Interviewer: The target is a C_GCAxxG_C_C family protein from Cloacibacillus: MIDETQALEGFGSGVICSMLVFGELATELGLDEKTARRIASCFGSGMEHAGVCGCVTGAYMALGLKYGVGGPGEAERAAKLKEKKDEFDRRFIKKYGSVNCKELLGGLDPAVQSELNAAAGAGLFKSVCAPAVCYACAAARELLSE

The starting minibinder is: GEKELEKKLKKMNEKELIEYLFEEMFVVNLQARFDDPALVNKLKAINEEVRSLIRSGKASKKMLKKYIKEVKKMLKDYQEKQSQ

Computed backbone of the complex, before any changes:
Amino acid sequence: MIDETQALEGFGSGVICSMLVFGELATELGLDEKTARRIASCFGSGMEHAGVCGCVTGAYMALGLKYGVGGPGEAERAAKLKEKKDEFDRRFIKKYGSVNCKELLGGLDPAVQSELNAAAGAGLFKSVCAPAVCYACAAARELLSE
Amino acid sequence: GEKELEKKLKKMNEKELIEYLFEEMFVVNLQARFDDPALVNKLKAINEEVRSLIRSGKASKKMLKKYIKEVKKMLKDYQEKQSQ
């Protein structure tokens, strides 16, 4: 299981939160890490639109890989996927108060240069984002094994 | 300023300096990953060097501070270019 030090090292090497989470979980599901990281590449930093945290979008990709709906006529899969997604959301929101990147960073939007600098200056990528990678991986892994 | 950075870094232990360095590198990577691949590759090389030094027990505070200053200059230069 990825730890906070490994998450921070990954950030330093250019691997963003969605890539870390999906890359970690996808290999356990038979998708190679490089392909998983490529798929996750646009889903970090609130998708640059003050949106959902990359830890959460990475977890969604893993849930989709295992439980996802590939077309019409898959109602039972859709129901199971919804149960897993709702439970992940409930756990993540209970832990962090929101699924949104900006709210996790105390109102700082990492797509705005001065606010990104402020988040780094306050150490939020170490104190919030690295632990959130670890938490999202662990929570999603539990749901994937059920 | 440089003097304010030096004061901040002087207060940090080795672990804190490593974490600060990776966090600053993340800021550069996050901004440059689409439009400056040479910069991203340089940061990857620094990351690999730093991880190797940590693993071998050879990472000194002086060396970590030197990397931090280099990365912060790279960030400043990148951000100034973006605002032009």

All structures and binding outcomes here are computed, with no experiment behind them.

How does predicted affinity respond to F22Y+F26W+L30D+Q79H?

Designer: It falls sharply, and the binder has no reliable placement. Its Phe26 originally rests against target Phe11, Ile16 and Phe125, and its Leu30 against target Ser45 and Leu116. A bulkier ring and a charge may suit this largely oily surface poorly, but no change is isolated. The starting design remains the baseline.

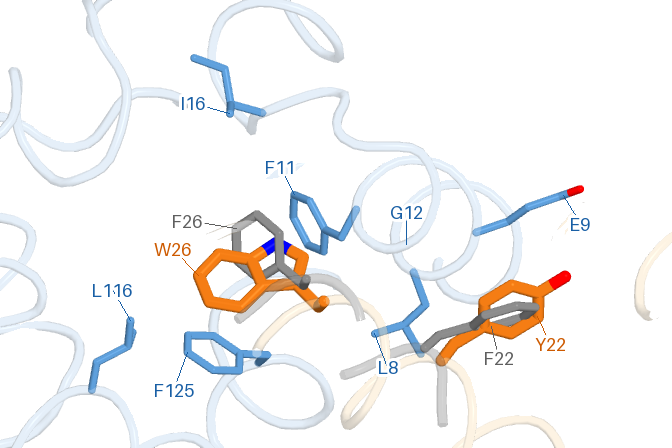
F26W and F22Y near target Leu8, Phe11 and Phe125, with old side chains gray, new ones orange and target residues blue. These views use one predicted model apiece and draw its polar contacts as dashes; the description keeps to bonds found in a majority of the models.

Interviewer: Consider E19Q+E23L+F26Y+L30H. Does it raise, lower or preserve binding?

Designer: It greatly lowers predicted binding, leaving no trustworthy complex. The binder gives up the Glu19 charge that pairs with target Lys126, and the Glu23 carboxylate that hydrogen-bonds to the backbone of target Phe125 and Lys126. Either loss could contribute.

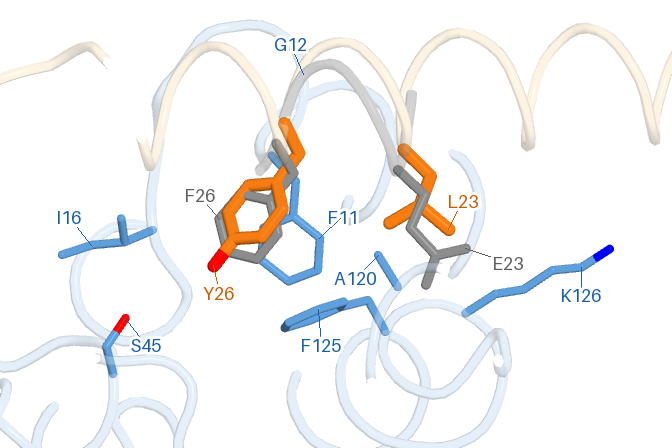
E23L and F26Y near target Phe11, Phe125 and Lys126.

Interviewer: Does N47Y weaken or strengthen the grip?

Designer: It strengthens the modelled grip and becomes the baseline. On binder helix 3, asparagine touches target Gly12 and Ser13. Tyrosine keeps the serine contact and reaches target Glu9, lying against it and forming a hydrogen bond. That apparently outweighs binder Asn29 losing its hydrogen bonds to the target backbone.

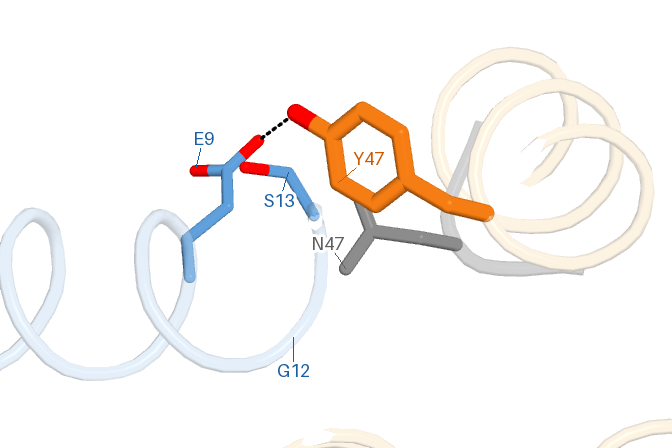
N47Y beside target Glu9, Gly12 and Ser13.

Interviewer: Describe the effect of N29R.

Designer: Predicted affinity falls steeply, with no dependable docking. Binder Asn29 sits against target Gly14, close to the main chain, where a long, charged arginine may be hard to accommodate.

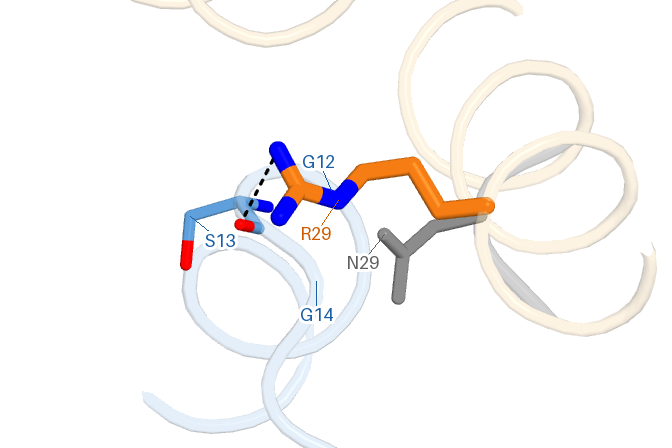
N29R beside target Gly12, Ser13 and Gly14.

Interviewer: What does F26Y+V27L+R33E+F34L do to binding?

Designer: It lowers predicted binding substantially. Binder Tyr26 keeps the old ring's partners, and Leu27 adds contact with target Asn117 and Ala120. However, reversing binder Arg33's charge removes its contact with target Ile16 and its hydrogen bond to the target's Ser41 backbone, while binder Leu34 loses an already faint contact. Nearby target Glu48 may also repel the new glutamate.

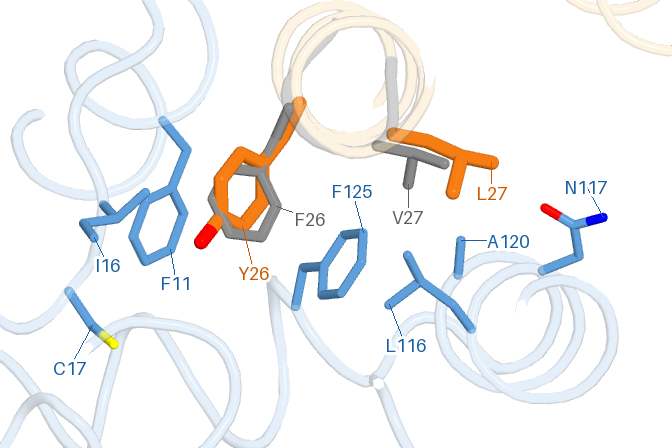
F26Y and V27L near target Phe11, Leu116 and Phe125.

Interviewer: Is the grip stronger or weaker with F22Y+E23K+F26Y+N29M?

Designer: Far weaker in the prediction, which finds no convincing bound arrangement. Lysine cannot accept the hydrogen bonds that binder Glu23 takes from the target backbone, though the other changes may share the blame.

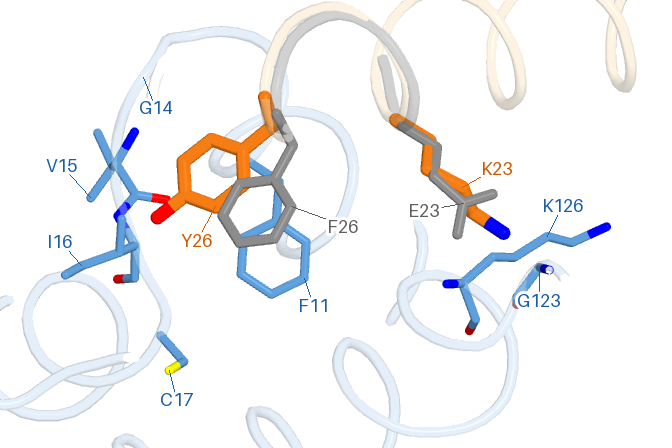
F26Y and E23K, laid onto the baseline's pose, near target Phe11, Ile16 and Lys126.

Interviewer: How does affinity move with F22L+N29H+F34Y+Q79E?

Designer: Predicted affinity rises, and all four changes enter the baseline. Binder Leu22 and Glu79 keep their predecessors' partners. Binder His29 retains target Gly14, adds Ser13 and hydrogen-bonds to the Gly12 backbone. In the binder's loop, Tyr34 offers target Glu48 a hydroxyl that phenylalanine lacks, and binder Arg33 trades its backbone bond for a salt bridge to that same glutamate. These polar gains plausibly help together, although binder Tyr47 loses its bond to target Glu9.

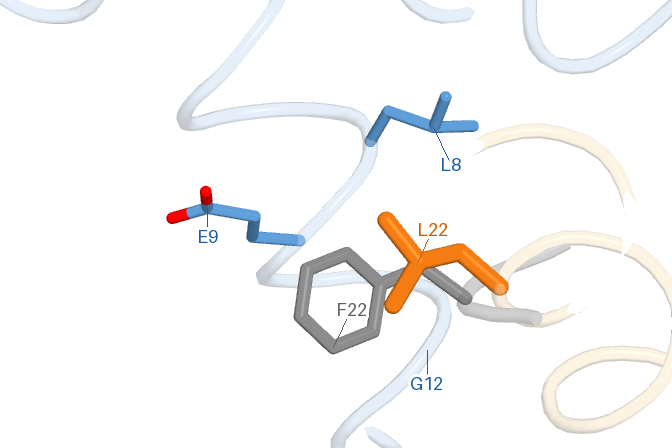
F22L beside target Leu8, Glu9 and Gly12.

Interviewer: Consider E24V+Y47N+R51M+K66D. Where does binding go?

Designer: Predicted binding goes up, making this variant the baseline. Binder Tyr47 by now touches only target Ser13, which asparagine also manages. Binder Met51 lies against target Glu9, whereas the arginine had no stable partner. That may be the gain, but binder positions 24 and 66, without lasting target contact before or after, could act indirectly.

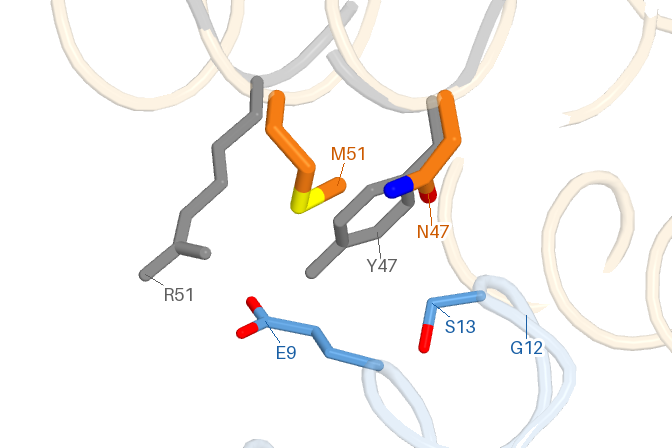
Y47N and R51M near target Glu9, Gly12 and Ser13.

Interviewer: Does Y20Q+E23D+F26H+E79D tighten or loosen the grip?

Designer: It loosens the computed grip greatly. Binder Asp23, a carbon shorter than glutamate, loses the bonds to the backbone of target Phe125 and Lys126. Binder His26 gains a bond to the target's Phe11 backbone but leaves Ile16. The binder's position 20 stays marginal, and its Asp79 bonds to target Gln113 instead of Asn117. Shorter reach at 23 and a more polar ring at 26 are likely costs.

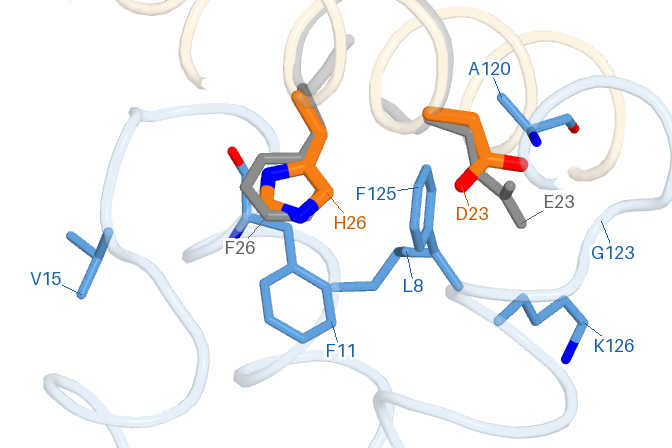
E23D and F26H near target Phe11, Phe125 and Lys126.

Interviewer: Describe the effect of Y20N.

Designer: Predicted affinity holds steady, and the baseline stays. Binder Tyr20 only grazes target Ala120 and Gly121, so little seems lost when asparagine falls short of them. Binder Lys8 and Glu23 also lose bonds to the backbone of target Gly121 and Phe125, respectively, at no evident cost.

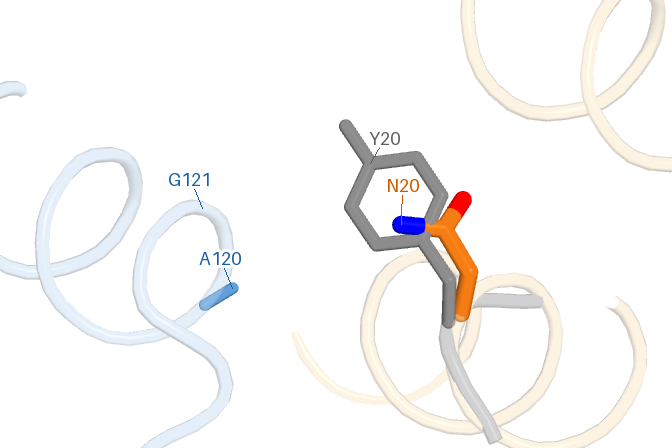
Y20N near target Ala120 and Gly121.

Interviewer: Does E79H raise, lower or preserve binding?

Designer: It preserves predicted binding and is not carried forward. On binder helix 4, histidine still touches target Gln113 and bonds to it in place of Asn117, while binder Gln31 lets go of that glutamine. These target amides can donate or accept hydrogen bonds, which may explain the tolerance.

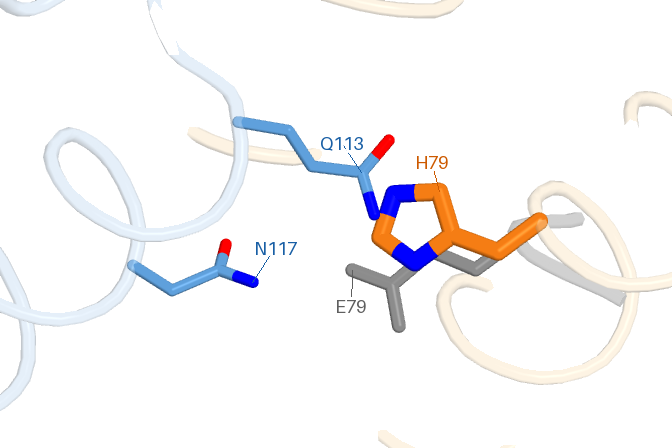
E79H beside target Gln113 and Asn117.

Interviewer: Does E23Q weaken or strengthen the grip?

Designer: Neither, the modelled grip is essentially unchanged, so the binder keeps Glu23. Glutamine has the same reach, maintains the bonds to the backbone of target Phe125 and Lys126, and also touches target Leu8. This suggests that a well-placed acceptor matters more than negative charge.

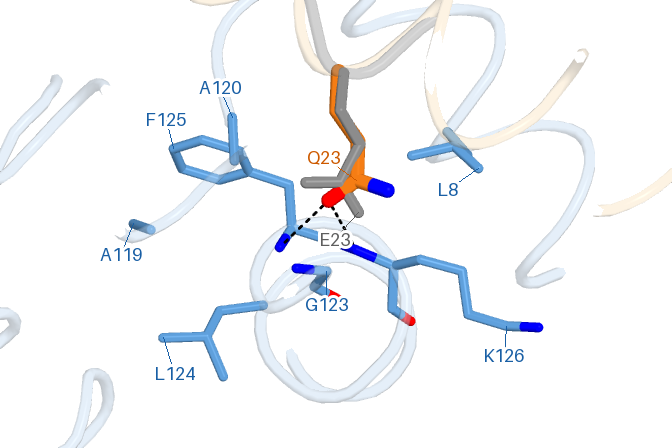
E23Q near target Leu8, Phe125 and Lys126.

Interviewer: What happens to affinity with F26Y+V27Y+Q31N+M51R?

Designer: Predicted affinity falls. Binder Tyr27 gains a hydrogen bond to target Gln113, binder Arg51 forms a salt bridge with target Glu9, and the ring at 26 keeps its neighbours. Against that, the shorter binder Asn31 no longer leans on target Gln113 and Leu116, though its hydrogen bond survives. The contacts do not clearly explain the decline.

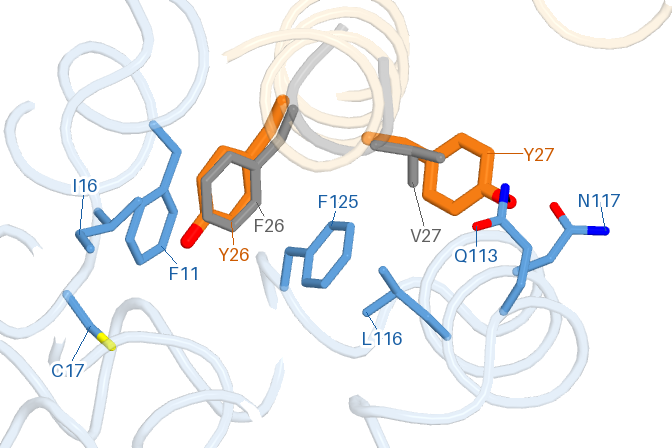
F26Y and V27Y near target Phe11, Gln113 and Leu116.

Interviewer: Consider K8L+F26W+V27A+L30K. How does binding fare?

Designer: Predicted binding is far lower, and the binder's placement becomes uncertain. Its Val27 and Leu30 cover target Leu116 in the baseline, so shrinking one and charging the other probably spoils that hydrophobic contact. The larger ring, or losing binder Lys8's bond to target Gly121, may also matter.

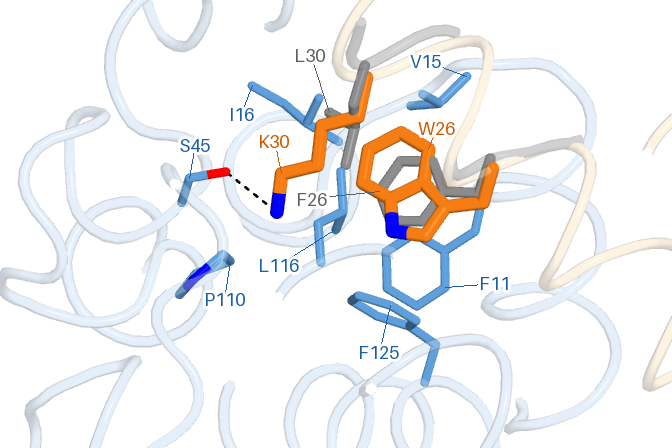
F26W and L30K near target Phe11, Leu116 and Phe125.

Interviewer: Is the grip firmer or looser with L22V?

Designer: It is predicted to be looser. Binder Leu22 spans target Leu8, Glu9 and Gly12, while valine touches target Leu8 and Phe11. Binder Met25 also loses target Gly12. Valine is shorter and less suited to a helix, and either trait could be responsible.

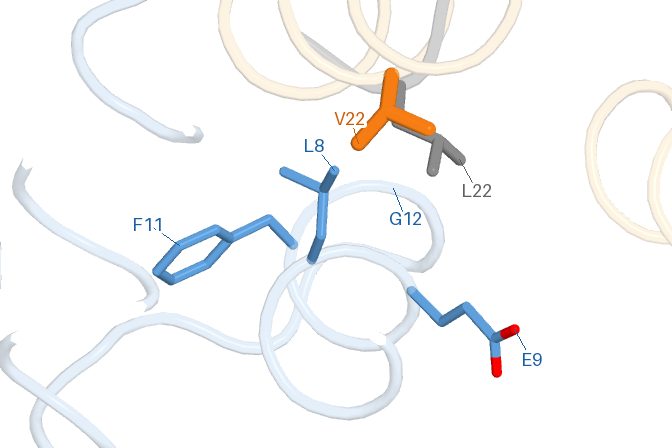
L22V beside target Leu8, Glu9, Phe11 and Gly12.

Interviewer: Describe the effect of K8H+E23W+M25E+F26W.

Designer: Predicted affinity drops heavily, and no credible complex emerges. Tryptophans replace both the binder's hydrogen-bond acceptor at 23 and its phenyl ring at 26, while a charge replaces the methionine against target Gly12. Crowding and lost bonds are plausible causes.

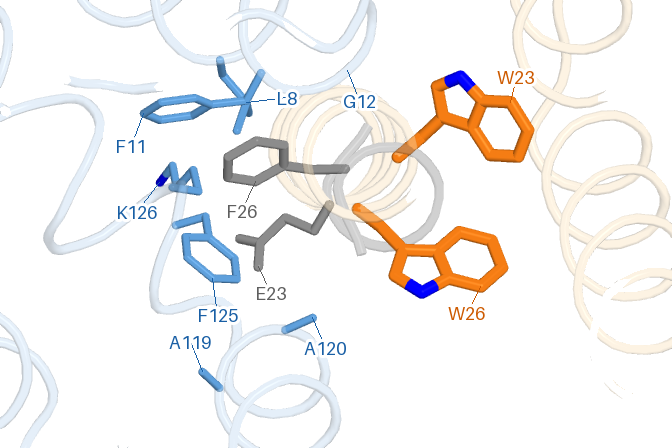
E23W and F26W, laid onto the baseline's pose, near target Phe11, Phe125 and Lys126.

Interviewer: Does E23K raise, lower or preserve binding?

Designer: It lowers predicted binding severely. Lysine finds the backbone of target Ala120 but gives up the bonds to target Phe125 and Lys126, and binder Lys8 loses target Gly121. A positive donor apparently cannot stand in for an acceptor here.

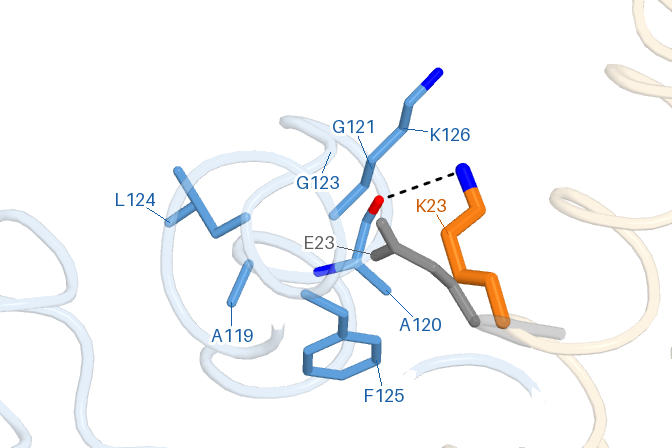
E23K near target Ala120, Phe125 and Lys126.

Interviewer: Which design is best overall?

Designer: The one carrying F22L+E24V+N29H+F34Y+R51M+K66D+Q79E, predicted to bind far better than the start, with a confidently modelled interface: GEKELEKKLKKMNEKELIEYLLEVMFVVHLQARYDDPALVNKLKAINEEVMSLIRSGKASKKMLKDYIKEVKKMLKDYEEKQSQ

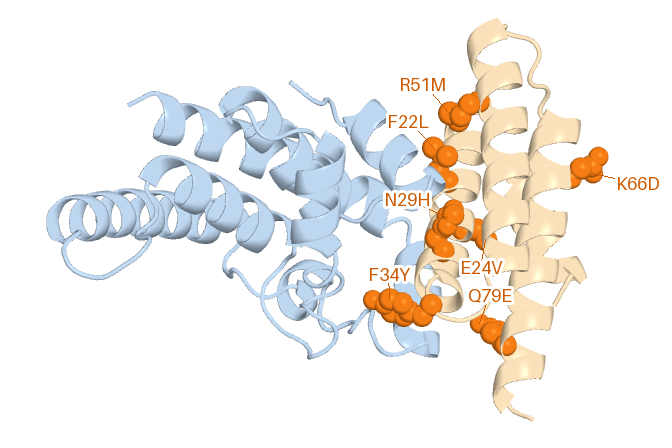
The final complex, with the target pale blue, the binder pale orange and side chains that differ from the start as orange spheres.

Interviewer: What does this target want from a binder?

Designer: The predictions favor an interface carried by binder helix 2. Position 23 suits glutamate or glutamine, long enough to accept hydrogen bonds from the backbone of target Phe125 and Lys126. Binder Phe26 covers target Phe11, Ile16 and Phe125, while binder Val27 and Leu30 cover target Leu116. Every variant replacing these hydrophobic residues fares worse, though none is changed alone.

Around that core, the favored combination has binder Leu22 on target Leu8, binder His29 bonding to the target's Gly12 backbone, binder Arg33 and Tyr34 engaging target Glu48, and binder Met51 against target Glu9. Binder Gln31 and Glu79 supply polar partners for target Gln113 and Asn117, and binder positions 20 and 79 allow some latitude.

In the binder, the predictions argue directly against lysine at 23, arginine at 29 and valine at 22, and more tentatively against other rings at 26, charge at 30 and an acid at 33.